A binder for this site had to cover exposed aromatic rings while accommodating the charged side chains and loop backbone around them. Burying a ring is usually favorable, but burying a polar group costs energy unless a new partner replaces its water. The target was a DUF1904 domain-containing protein from Dethiosulfatibacter aminovorans DSM 17477, and the binder was a nanobody. All structures and binding effects were predictions, obtained by evaluating computer-generated interfaces, and none was measured.

Target sequence: MPQITFRGIKKETVKNISGRVVNELKDIVNAPADWFTIEYMYTEFFVDGEFSENYPLIQVHWFGRDLEVQDSVASVLTDILIDEGYPEVEISFHTFDRRSYYANKRHFAE

Starting nanobody: QVQLQESGGGLVQAGGSLRLSCAASGNSKALFEMGWYRQAPGKEREFVAAIDWYGYIDYADSVKGRFTISRDNAKNTVYLQMNSLKPEDTAVYYCASDKGAYWGQGTQVTVSS

Structure prediction before any mutation:
Amino acid sequence: MPQITFRGIKKETVKNISGRVVNELKDIVNAPADWFTIEYMYTEFFVDGEFSENYPLIQVHWFGRDLEVQDSVASVLTDILIDEGYPEVEISFHTFDRRSYYANKRHFAE
Amino acid sequence: QVQLQESGGGLVQAGGSLRLSCAASGNSKALFEMGWYRQAPGKEREFVAAIDWYGYIDYADSVKGRFTISRDNAKNTVYLQMNSLKPEDTAVYYCASDKGAYWGQGTQVTVSS
């Protein structure tokens, strides 16, 4: 159930890389390709009361893995965005608590 | 959508063992969590065990230590190893996915004394 949210890049770029992102990550994450959610989020950046330059802010929400897998995911996402002309990429990882994740009106812990 | 097919039910003596299997078809998010429920005659369906894709496991207190759930992600198959069976384990056992959004047809388990 990896949810990958892209901020600070062009919407068309997210559309164009979405297939590559899933294809390069699915075996690393050990999840079927159709479990991935790829999202674009429109974002305006501000510094000291002024508009600031956009840069990629990527959020990964998932059921977590060890740090070695997490490092691999960060490397792949960074390389994809560098290839698209974004030299600076920041990525944050957020682990679902199973008690806080619901399907069919029920959480996944019990 | 998801289709679930149970197998391995039958008649067994108290203290015996059975292994149930559930083959799933469909490659959807609904297969992330799979589990077993059971329903005895005249009773409500009750939770038995669940396992998710990454190996997080829950058991009902009544089966903990006697039953073992496992899965083979490559085969989309979930197993329930039932040991030290008791007459009160007699029920129709249902495979379920996505916390009960999808159900199999059930397999009868009968434990005789």

Residues were numbered sequentially along each chain, without an antibody numbering scheme. Each mutant was made from, and compared with, the working design, meaning the best so far, which was initially the starting nanobody.

The first mutation, F32V, fell in the binder's CDR1 loop, where Phe32 rested against the target's Met1, Trp35, Phe63 and Phe108. The F32V mutant was predicted to bind the target less well. It could not be placed reliably, so its contacts were unknown, but valine was plausibly too short to span this hydrophobic cluster.

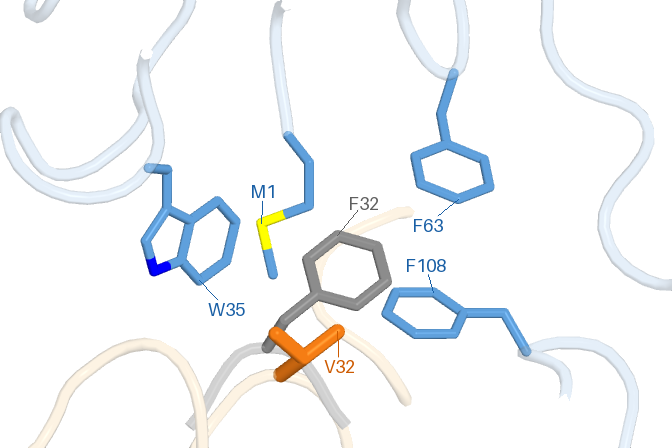
F32V beside target Met1, Trp35, Phe63 and Phe108, with the old side chain gray, the new one orange and target residues blue. Dashes in these pictures mark polar contacts in a single prediction; the text counts only contacts that most of the models share.

F32H was paired with Y54V in CDR2, where Tyr54 hydrogen-bonded to the backbone of target Val29 and Asn30 and lay against Asn30, Phe63 and Arg65. Following these mutations, the modelled complex was less stable. No trustworthy arrangement emerged. Histidine is smaller and more polar than phenylalanine, and valine lacks tyrosine's reach and hydroxyl, so either could have been responsible.

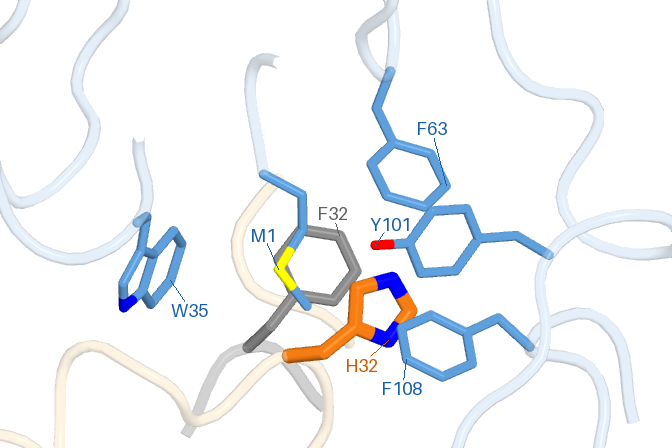
F32H, laid onto the earlier design's pose, with target Met1, Trp35, Phe63, Tyr101 and Phe108.

Another mutant combined F32K with S28H, replacing a CDR1 serine whose backbone hydrogen-bonded to target Trp35. In the model, the pair appeared to leave the binder worse at binding. Its position was uncertain. Histidine could in principle have kept a backbone bond, whereas lysine brought a charge toward nonpolar rings, though the effects were not separable here.

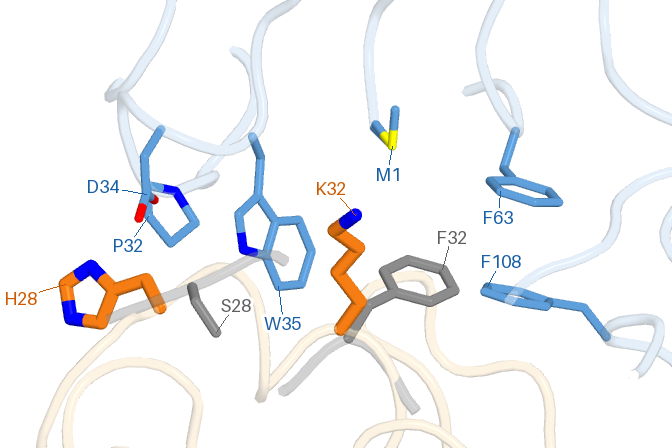
F32K and S28H near target Met1, Pro32, Asp34, Trp35, Phe63 and Phe108.

F32Y added a hydroxyl to the ring at position 32, while A101G removed the CDR3 methyl group that touched target Asn104. Predicted target engagement fell below that of the working design. With no dependable structure, a poorly accommodated hydroxyl and a more flexible CDR3 both remained possible causes.

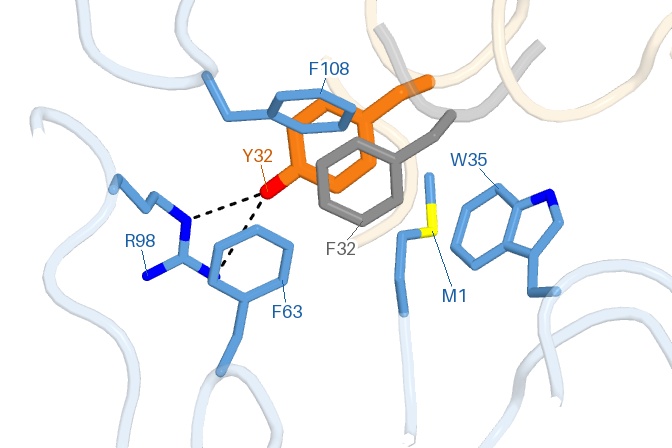
F32Y among target Met1, Trp35, Phe63, Arg98 and Phe108.

F32I came with W53L in CDR2, where Trp53 leaned on target Pro32 and Trp35 and hydrogen-bonded to the Asn30 backbone. Following these mutations, predicted binding was reduced. The geometry was unresolved, but both replacements stayed hydrophobic, suggesting that greasiness could not substitute for ring shape or the indole's hydrogen bond at one or both positions.

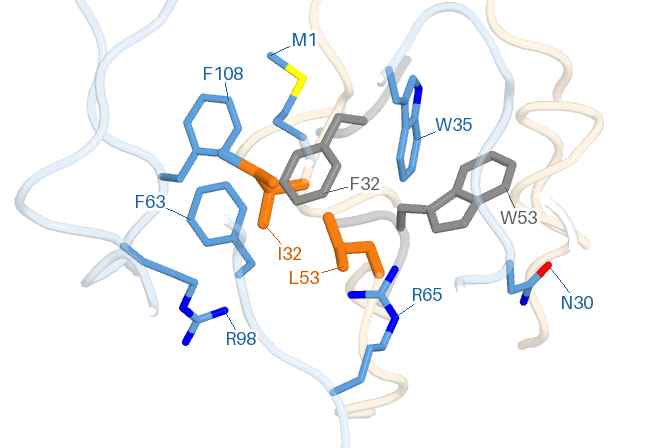
F32I and W53L with target Met1, Asn30, Trp35, Phe63, Arg65 and Phe108.

F32K was then tested alone, again removing the ring that met the target's methionine and aromatics. This mutant was predicted to bind more weakly, and it found no convincing placement. Lysine was therefore sufficient for a loss without S28H, perhaps because its charge was costly to strip of water.

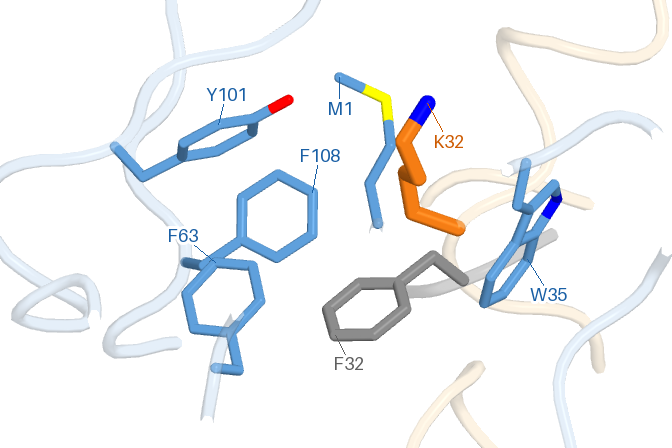
F32K facing target Met1, Trp35, Phe63, Tyr101 and Phe108.

F32V returned alongside N27V, which replaced a CDR1 asparagine that only grazed target Pro32 and Asp34. The resulting complex was computed to be less stable. Its arrangement was again doubtful. Since F32V had lost ground alone, this showed only that N27V did not rescue it.

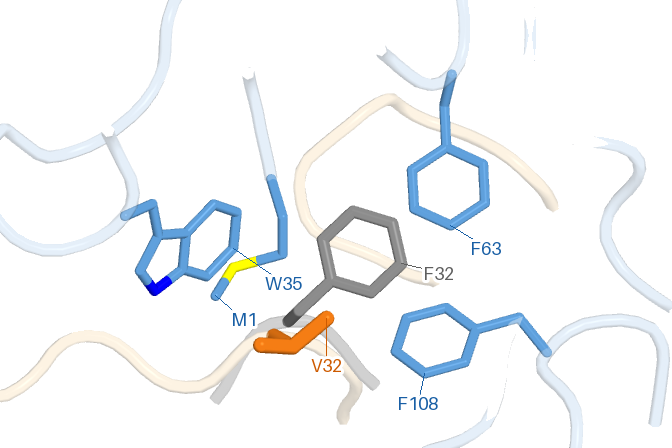
F32V, from the mutant also carrying N27V, with target Met1, Trp35, Phe63 and Phe108.

F32Y by itself retained an aromatic ring at the position facing target Trp35, Phe63 and Phe108. In the model, it appeared to leave the binder poorer at binding. No reliable contacts were available, but the hydroxyl may have been too bulky or too polar for this spot. The working design was still the starting sequence.

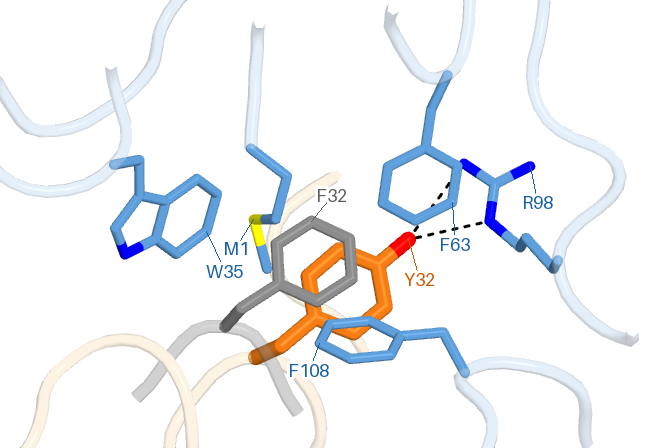
F32Y as a single mutation, with target Met1, Trp35, Phe63, Arg98 and Phe108.

E33Y changed the neighboring CDR1 residue, a glutamate that merely brushed target Phe108. Predicted target engagement improved greatly. Tyr33 lay against Phe108 and Ala109 and hydrogen-bonded to Glu110, so it probably helped by covering nonpolar surface while offering a donor to an acid that glutamate would have repelled.

Elsewhere, the binder's framework Phe47 reached target Glu110, its Asp98 backbone bonded to target Arg106, and its Lys99 gained a bond to target His107. The Ser28 bond to Trp35 was lost, as were the contacts of Lys99 with Phe108 and Ala101 with Asn104. The E33Y mutant became the working design.

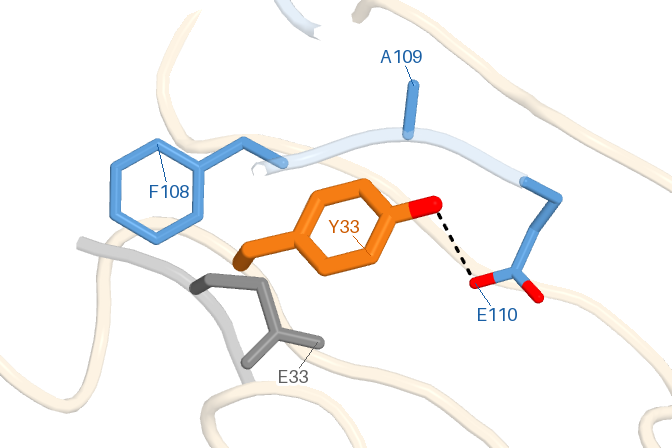
E33Y beside target Phe108, Ala109 and Glu110.

F32L and Y33D together replaced the adjacent rings that shared target Phe108. Following these mutations, predicted binding was sharply reduced. The mutant could not be positioned with confidence. Leucine offered no flat face, and aspartate put negative charge back near target Glu110, so both were suspects.

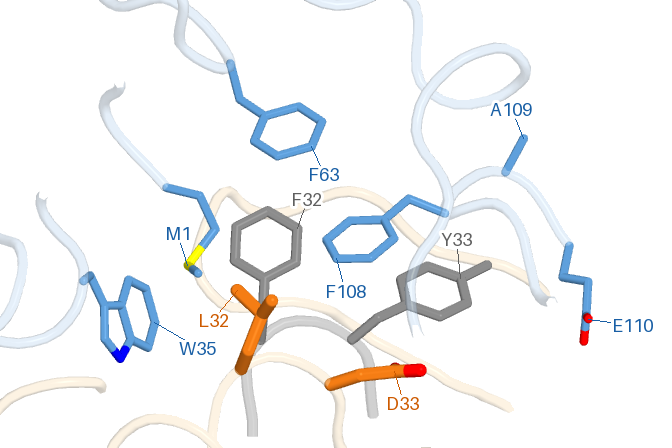
F32L and Y33D with target Met1, Trp35, Phe63, Phe108, Ala109 and Glu110.

K29E reversed the charge of a CDR1 lysine that lay along target Trp35. The mutant was expected to bind far less well. Glu29 touched Trp35 and Met1, and the binder's Tyr37 gained a bond to target Glu110. However, hydrogen bonds from binder Tyr54, Asp98 and Lys99 to target Asn30, Arg106 and His107, respectively, disappeared. The local contacts did not explain the drop, which may have reflected these more distant losses.

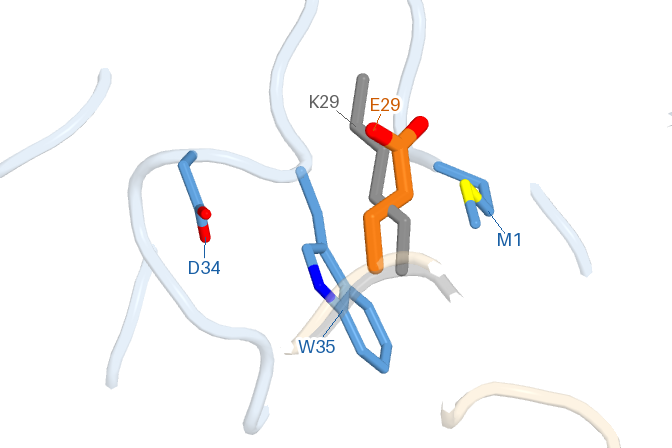
K29E near target Met1, Asp34 and Trp35.

Y33K and Y54L removed the tyrosines that bonded to target Glu110 and to the Val29 and Asn30 backbone, respectively. The modelled complex was much less stable, and its geometry was unreliable. Lysine might have paired with Glu110, but any such attraction apparently fell short of compensating for the loss of both rings and their hydroxyls.

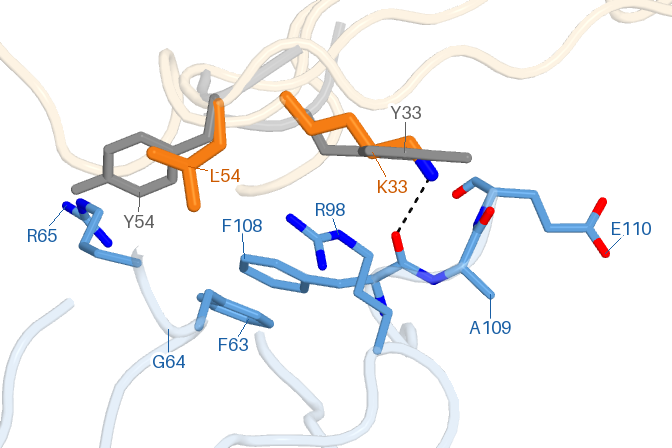
Y33K and Y54L with target Phe63, Arg65, Arg98, Phe108, Ala109 and Glu110.

D58H altered a CDR2 aspartate that contacted target Glu110 and hydrogen-bonded to its backbone. In the model, it appeared to leave the binder far worse at binding. His58 still touched Glu110 but lacked the bond. Binder Tyr33 lost its hold on Ala109 and Glu110, and Tyr54 stopped resting on Asn30, despite new bonds from binder Asn27 and Lys99 to target Asp34 and Asn104. The larger histidine may have disturbed the fit around Glu110, outweighing any relief from separating two acids.

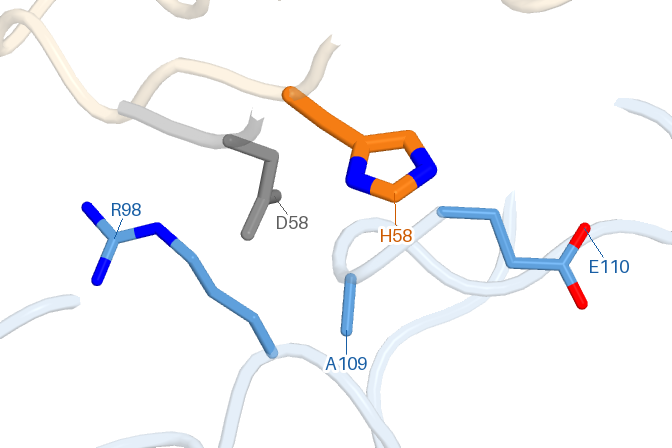
D58H next to target Arg98, Ala109 and Glu110.

Y33E restored the original glutamate in place of the ring contacting target Phe108, Ala109 and Glu110, while A101V enlarged an alanine now only skimming target Arg106. Predicted target engagement dropped steeply. No credible structure resulted, but undoing E33Y could have accounted for the loss, leaving valine's own effect unknown.

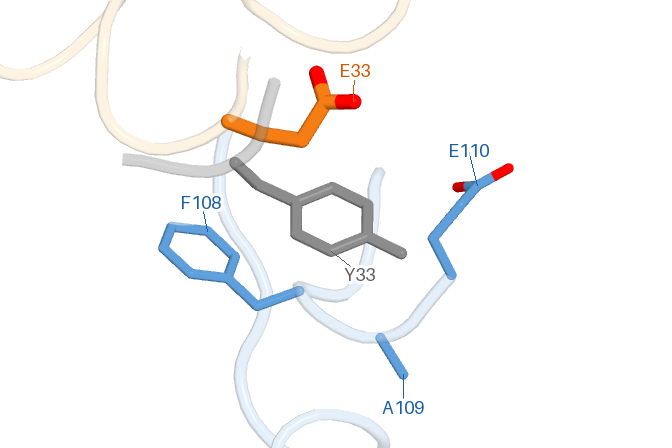
Y33E with target Phe108, Ala109 and Glu110.

Y33R replaced the same tyrosine, and D52I removed a CDR2 aspartate whose starting salt bridge with target Arg98 had faded to a marginal contact. Following these mutations, predicted binding was greatly reduced. The placement was uncertain. Arginine may have covered Phe108 poorly, or it may have been repelled by Arg98 once the nearby acid was gone.

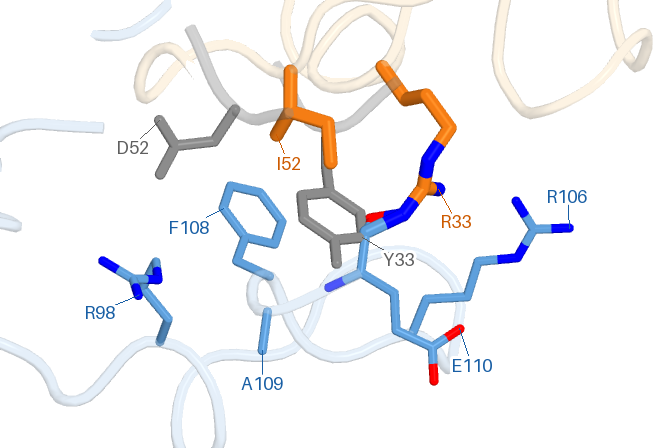
Y33R and D52I among target Arg98, Arg106, Phe108, Ala109 and Glu110.

K29E, replacing the lysine beside target Trp35, was next combined with D98L in CDR3, where the binder's Asp98 had offered only a backbone hydrogen bond to target Arg106. This mutant was predicted to bind better, and it became the working design with both mutations. Leu98 kept the backbone bond and nestled against target Ala103, Arg106 and Phe108. Glu29 touched target Met1 and Trp35 and bonded to target Tyr101. The binder's Asn27 also bonded to Asp34, and its Ala101 regained Asn104.

Because K29E alone had fared so poorly, D98L made the difference in that background, plausibly by supplying nonpolar contact that aspartate could not. Leucine was never tested alone, so whether Glu29 helped remained open.

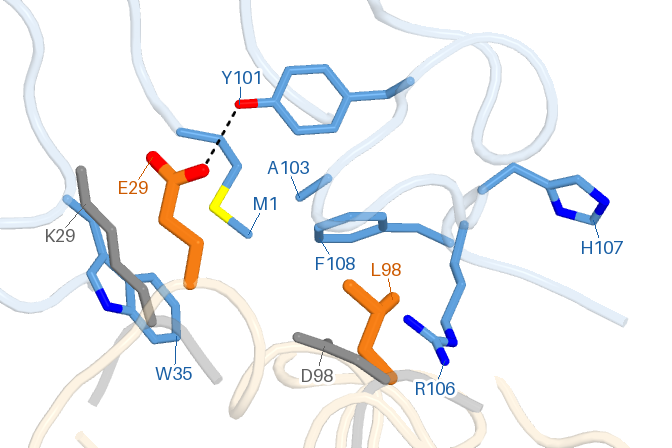
D98L and K29E with target Met1, Trp35, Tyr101, Ala103, Arg106 and Phe108.

E29K then replaced the glutamate bonded to target Tyr101, and Y54F removed the hydroxyl from the tyrosine bonded to the target's Val29 backbone. The complex was computed to be far less stable. Lys29 still touched Met1 and Trp35, and Phe54 still met Phe63 and Arg65, but both hydrogen bonds and the contact with Asn30 were gone. Those polar attachments probably mattered, although their shares could not be separated.

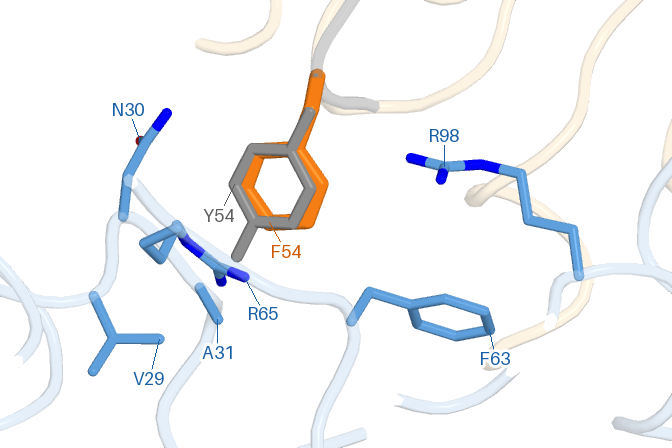
Y54F with target Val29, Asn30, Ala31, Phe63, Arg65 and Arg98.

The best design overall carried K29E, E33Y and D98L. It was predicted to bind far better than the starting nanobody, with moderate confidence in its modelled interface.

Final nanobody: QVQLQESGGGLVQAGGSLRLSCAASGNSEALFYMGWYRQAPGKEREFVAAIDWYGYIDYADSVKGRFTISRDNAKNTVYLQMNSLKPEDTAVYYCASLKGAYWGQGTQVTVSS

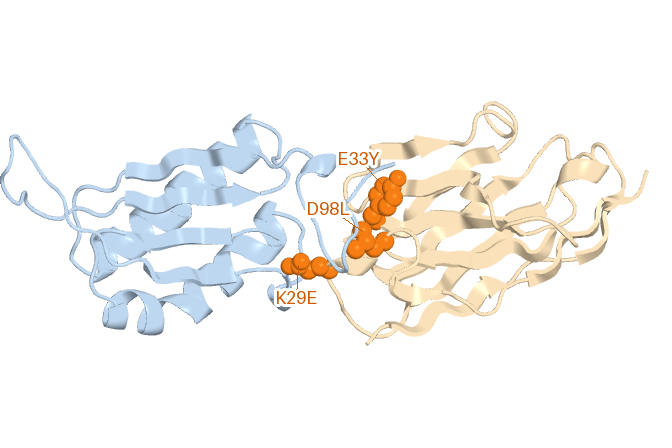
The whole final complex, with the target pale blue, the binder pale orange and side chains differing from the start as orange spheres.

For this target, the predictions favored a nonpolar core bordered by hydrogen bonds. The clearest preferences were phenylalanine at binder position 32, against target Met1, Trp35, Phe63 and Phe108, and tyrosine at 33, covering Phe108 and Ala109 while bonding to Glu110. Leucine at 98 extended that core, and glutamate at 29 was favored only in its company. Small Asp58 suited the space beside target Glu110. Trp53 and Tyr54 supplied rings that also bonded to target backbone, and Asp52 paired with target Arg98, although these were changed only in combinations. Lys99, never varied, held the target loop around His107.

The predictions argued against shrinking Phe32 or giving it a hydroxyl or charge, against histidine at 58 and, less directly, against charged residues at 33 or stripping the rings and hydrogen-bond donors from positions 53 and 54.